User: My target is cytochrome b-c1 complex subunit 6 from Magnoliopsida: MSADEEVVDPKKYLEESCKPKCVKPLLEYQACVKRIQGDDSGHKHCTGQYFDYWHCIDKCVAPKLFAKLK

My starting design is a 90-residue minibinder: GLSPEDRKIILKIAKKIKEALVEHFDGEAEEVIEKIEEIVDEYMDKLSDEAKLVVEYMVDRIIDSMQAKPEDKKETAIRFVEFYIDFLEQ

Predicted structure:
């Protein structure tokens, strides 16, 4: 018997609920990744777009976690 | 909501993780991840079940940042832990 199969992972549930709010930074990150895939210089990166996306997600997730913990 | 005691412990964990990142993360994630897990293990039995979920989420984000392929993994991981410190201090 596996408890993992009975319980929805609240971390993944909260992330999924927040993803629709963060479509714009996701698209900007994906566009950045595609842009640098053909770049031979090696100087381009998507670090800011990576942070912007996950920061958007966690800005949405963090207060939901804290509200559920009250 | 989190108890004041839970908030204080989570904040202490976050600050210790920040110190480990600043002082020891030079691009090799595995050794610093072990230090982070030791920090978490020291405090987990002092947290409510609800606070454990918050710590797990925060730590998972930081570790994912250390293992992802952004060019500045150290800076990115530090920026995430600073987000959580600021959130906990608000």
């Amino acid at each position: 018997m596996s408890a993992d199969e009975e319980v929805v992972d609240p971390k993944k549930y909260l992330e999924e609920s927040c993803k629709p709010k963060c479509v714009k930074p996701l698209l900007e990150y994906q566009a950045c990744v595609k842009r640098i895939q053909g770049d031979d210089s090696g100087h381009k990166h998507c670090t800011g777009q990576y942070f912007d996306y996950w920061h958007c997600i966690d800005k949405c997730v963090a207060p939901k976690l804290f509200a559920k913990l009250k | 909501g989190l108890s004041p005691e839970d908030r204080k412990i989570i904040l202490k964990i976050a600050k210790k993780i920040k110190e480990a990142l600043v002082e020891h993360f030079d691009g090799e994630a595995e050794e610093v991840i072990e230090k982070i897990e030791e920090i978490v293990d020291e405090y987990m039995d002092k947290l409510s079940d609800e606070a454990k979920l918050v710590v797990e989420y925060m730590v998972d984000r930081i570790i994912d940042s250390m293992q992802a392929k952004p060019e500045d993994k150290k800076e990115t991981a530090i920026r995430f832990v600073e987000f959580y410190i600021d959130f906990l201090e608000q």

How does it sit?

Advisor: Mainly on its third and fourth helices. Binder Y57 and R61 engage the target's acidic E15 and D58, while binder F80, F83 and F87 follow the target from F51 to F66. Every structure and outcome here is computed, not measured.

User: Would swapping binder E to V at position 71 be expected to raise or lower binding?

Advisor: Raise it, most likely, making this the running best. E71 touches target H45 and makes a backbone hydrogen bond with T47. Valine rests against target T47 and Y50, suggesting that patch welcomes nonpolar packing.

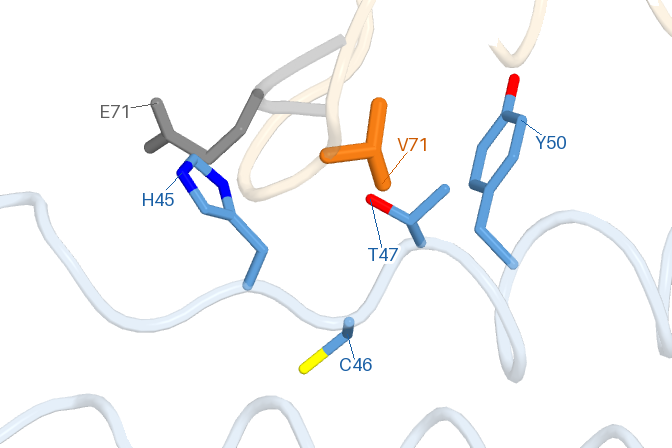
E to V at position 71 near target T47 and Y50, with the old side chain gray, the new orange and target residues blue. In every panel, a dashed line is a polar contact in that particular model; only those that persist from model to model count as bonds in the text.

User: What consequence does Y to L at 57, with F to Y at 80, 83 and 87, have?

Advisor: Predicted binding becomes far weaker. Leucine loses hydrogen bonds to target E15 and D58, and binder positions 83 and 87 both leave target A62. Hydroxyls may suit that surface poorly, but no swap is isolated.

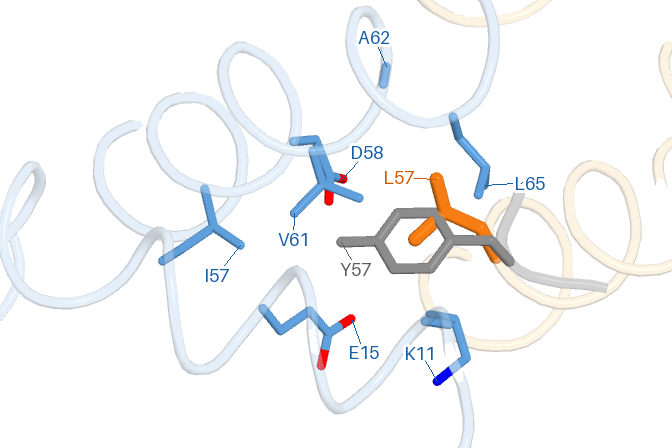
Y to L at position 57 near target K11, E15, D58 and L65.

User: Is the variant with Y to R at 57 and R to M at 61 a stronger binder?

Advisor: No, it is predicted to be far weaker. No reliable placement emerges, though methionine cannot replace R61's salt bridges to target E15 and D58.

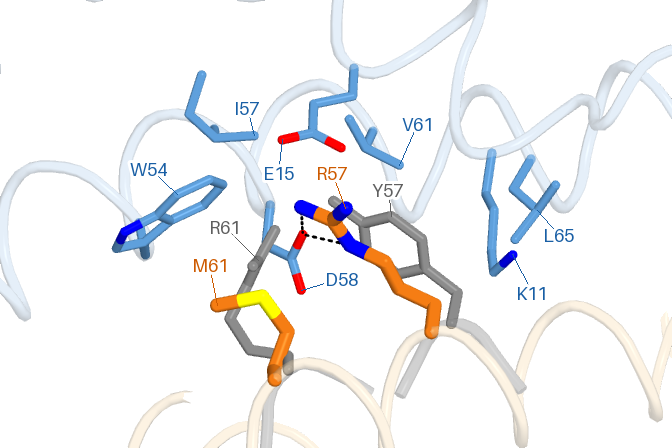
Y to R at 57 and R to M at 61 near target E15 and D58.

User: With R to N at 7 and Y to F at 57, does it hold on more tightly?

Advisor: Seemingly not; its modelled grip stays similar, and neither swap is kept. Position 7 loses a marginal contact. Phenylalanine retains tyrosine's packing without the hydrogen bonds to target E15 and D58, so those look dispensable.

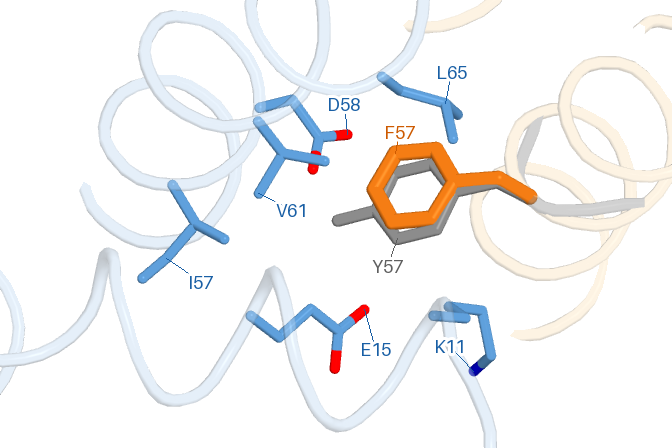
Y to F at position 57 near target E15, D58 and V61.

User: Would L to R at 2 with S to G at 3 cost it grip?

Advisor: No, its predicted grip tightens, and both carry forward. Position 2 gives up packing against target F66 and L69, while G3 gains a backbone hydrogen bond to L69. Glycine's flexibility may permit that, though the swaps arrive together.

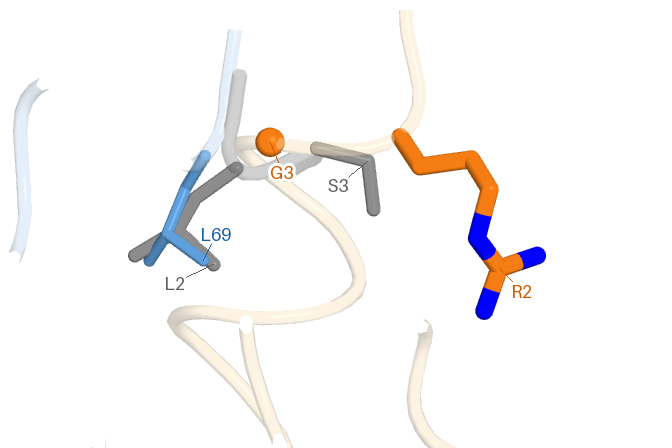
L to R at 2 and S to G at 3 near target L69, with the old binder overlaid on the new pose.

User: Does E to R at 75 with F to L at 80 outperform the running best?

Advisor: No, it is predicted to underperform. Position 75 grazes target T47 either way. Leucine loses F80's contacts with target F51, W54 and H55, an aromatic cluster that probably prefers a ring.

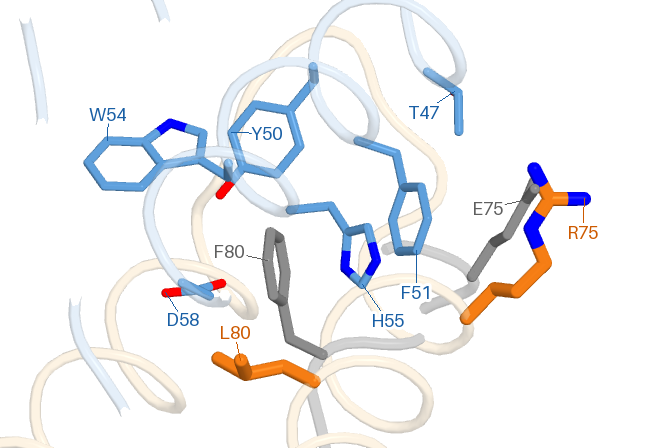
E to R at 75 and F to L at 80 near target T47, F51 and W54.

User: Would F to D at 87 with L to H at 88 raise or lower binding?

Advisor: Lower it sharply, by prediction. Both still touch target F66, but position 87 loses target A62 and P63. A carboxylate is probably costly on this nonpolar patch.

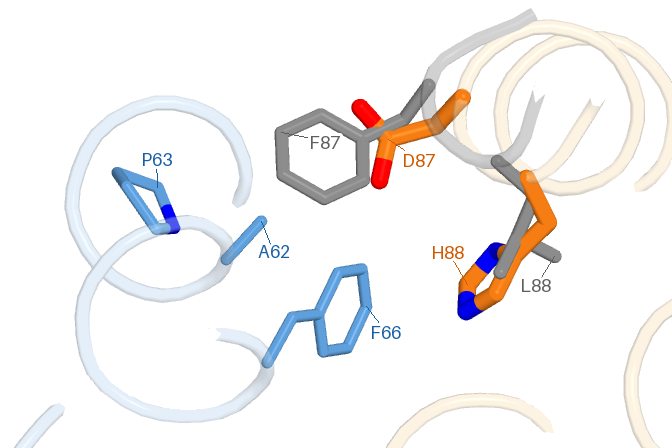
F to D at 87 and L to H at 88 near target A62, P63 and F66.

User: What effect does Y to F at 84 with L to V at 88 have?

Advisor: Essentially none on computed binding, so the running best stands. Valine still reaches target F66, and losing Y84's hydrogen bond to target D58 appears tolerable.

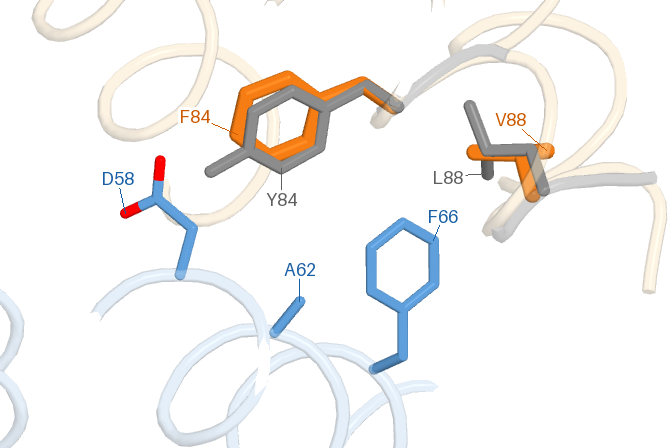
Y to F at 84 and L to V at 88 near target D58 and F66.

User: Does D to Q at 6 with F to L at 87 make a stronger binder?

Advisor: No, weaker in the prediction. Position 6 still only brushes target L69. Leucine keeps target F66 but misses A62 and P63, suggesting a cost when nothing compensates for that packing.

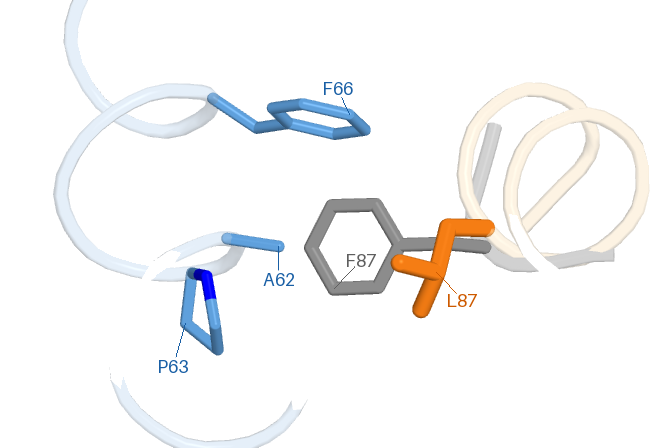
F to L at position 87 near target A62, P63 and F66.

User: With R to Q at 2 and S to N at 65, does it hold on more tightly?

Advisor: Seemingly not; its modelled grip loosens. Position 2 loses faint contacts with target L69 and K70, while N65 gains a hydrogen bond to target Y50. These contacts don't clearly explain the decline.

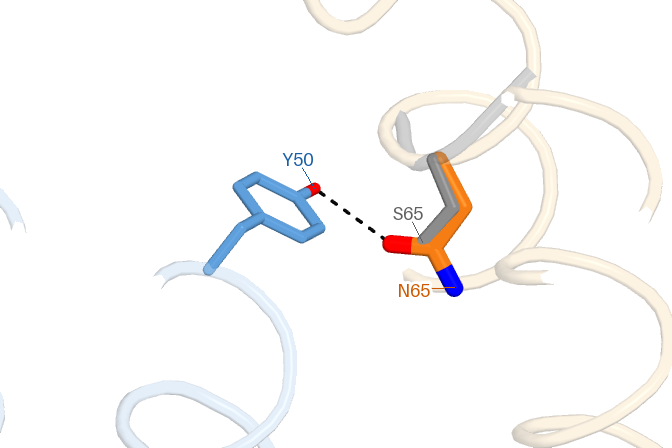
S to N at position 65 near target Y50.

User: Would it lose grip with Y to W at 84 and F to S at 87?

Advisor: No, its grip is expected to tighten, and this becomes the running best. Serine touches only target F66, but tryptophan covers target D58, A62 and F66. The larger ring plausibly takes over space that F87 vacates.

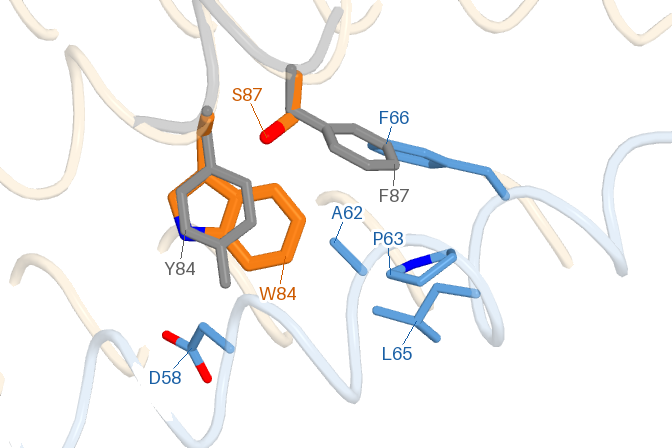
Y to W at 84 and F to S at 87 near target D58, A62 and F66.

User: Does combining V to S at 54, A to L at 68, D to E at 72 and R to H at 79 outperform that?

Advisor: No, predicted binding falls far short. Position 54 loses target L65, 68 loses target Y50, and 72 loses its backbone hydrogen bond with target T47; 79 keeps target F51. Reduced nonpolar packing may contribute, but the causes cannot be separated.

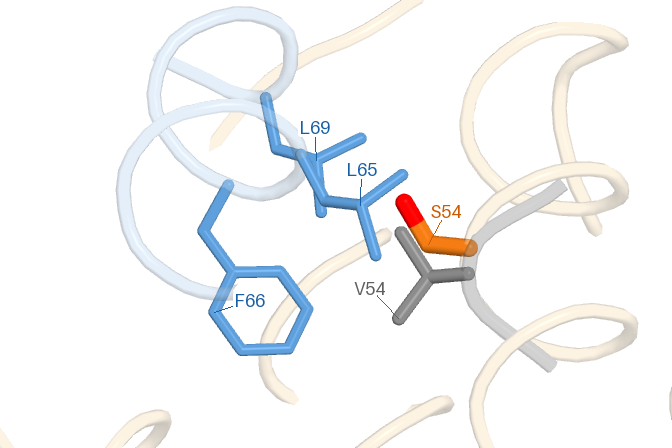
V to S at position 54 near target L65, F66 and L69.

User: Would Y to V at 57, S to A at 65, K to L at 69 and D to G at 72 raise or lower binding?

Advisor: Raise it, the prediction says, and all four are kept. Valine retains only target K11 and L65, and G72 loses the hydrogen bond with target T47. However, binder A65 and L69 now lie against target Y50, the leucine also reaching T47. That nonpolar cover may outweigh the losses.

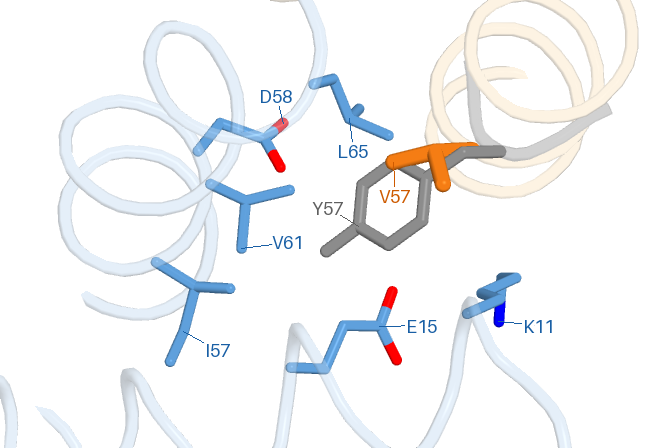
Y to V at position 57 near target K11, E15, D58 and L65.

User: What consequence does R to E at position 7 have?

Advisor: Predicted binding is about unchanged, so arginine stays. Contact shifts from target F66 to L69, and charge seems unimportant here.

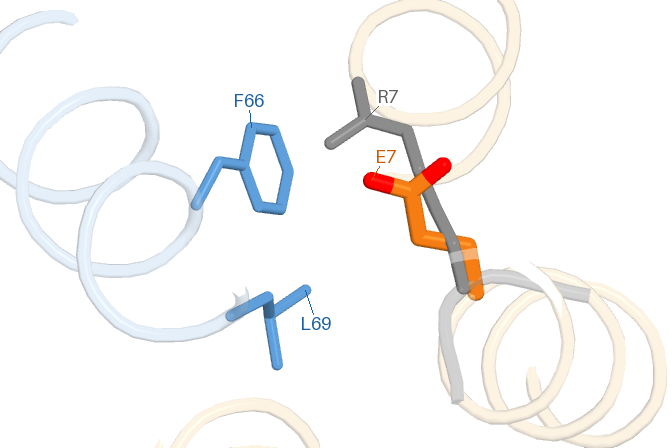
R to E at position 7 near target F66 and L69.

User: Is the variant with W to K at 84 and S to F at 87 stronger?

Advisor: No, it is computed to be far weaker. Phenylalanine regains target A62 and P63, but lysine keeps only target F66, losing D58, A62 and L65. Restoring F87 apparently cannot offset trading a broad ring for a charged chain.

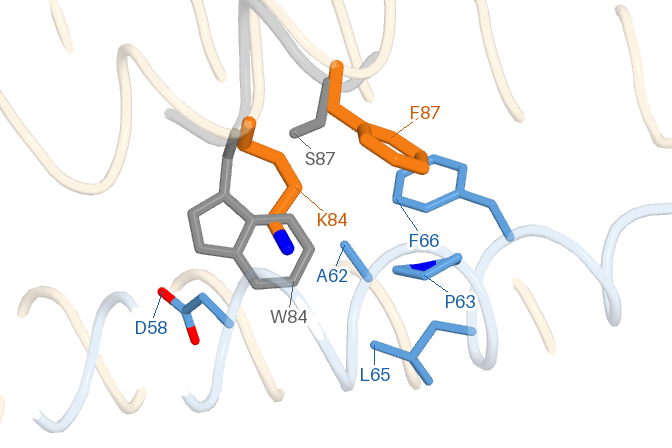
W to K at 84 and S to F at 87 near target D58, A62 and F66.

User: With D to S at 6, R to L at 7, R to N at 61 and F to E at 83, does it hold on more tightly?

Advisor: Seemingly not; its predicted grip loosens greatly, leaving no trustworthy arrangement to inspect. Asparagine cannot form R61's salt bridges, and glutamate replacing F83 might repel target D58.

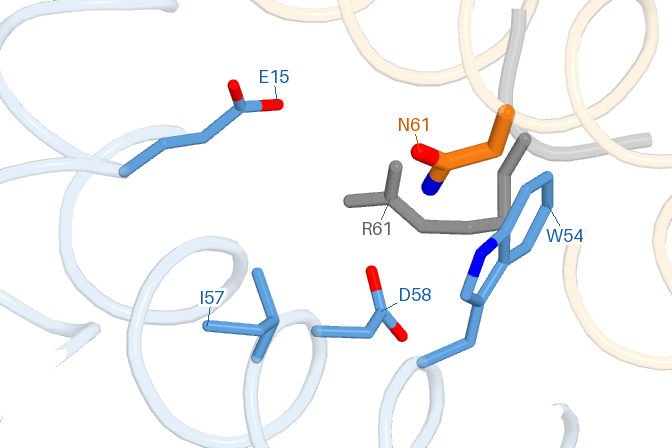
R to N at position 61 near target E15, W54 and D58.

User: Which design comes out best overall?

Advisor: The one carrying R2, G3, V57, A65, L69, V71, G72, W84 and S87, predicted to bind far better than the start: GRGPEDRKIILKIAKKIKEALVEHFDGEAEEVIEKIEEIVDEYMDKLSDEAKLVVEVMVDRIIDAMQALPVGKKETAIRFVEFWIDSLEQ

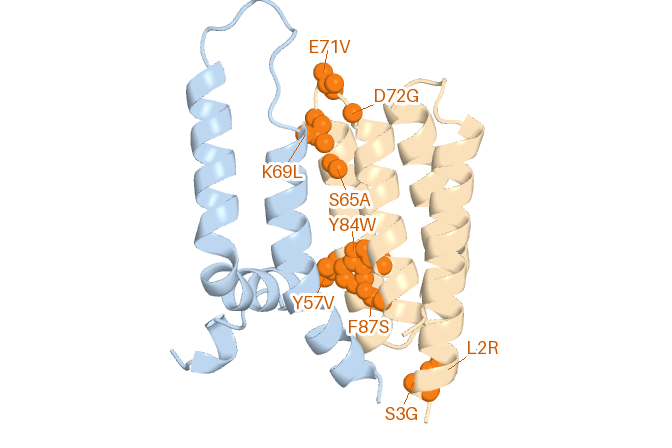
The final complex, with the target pale blue, the binder pale orange and side chains that differ from the start as orange spheres.

User: What does this target want from a binder?

Advisor: The predictions favor aromatic rings at binder positions 80, 83 and 84, covering the target from Y50 to F66. Position 87 favors phenylalanine alongside Y84, but can be small alongside W84. They also favor arginine at 61 against target E15 and D58, nonpolar residues at 65 and 69 against target Y50, and probably valine at 54 against target L65, though this evidence comes from combined swaps.

The tyrosine hydroxyls at binder 57 and 84 appear optional. The better-predicted designs avoid removing R61, shrinking F80, or placing charges at 83, 84 or 87.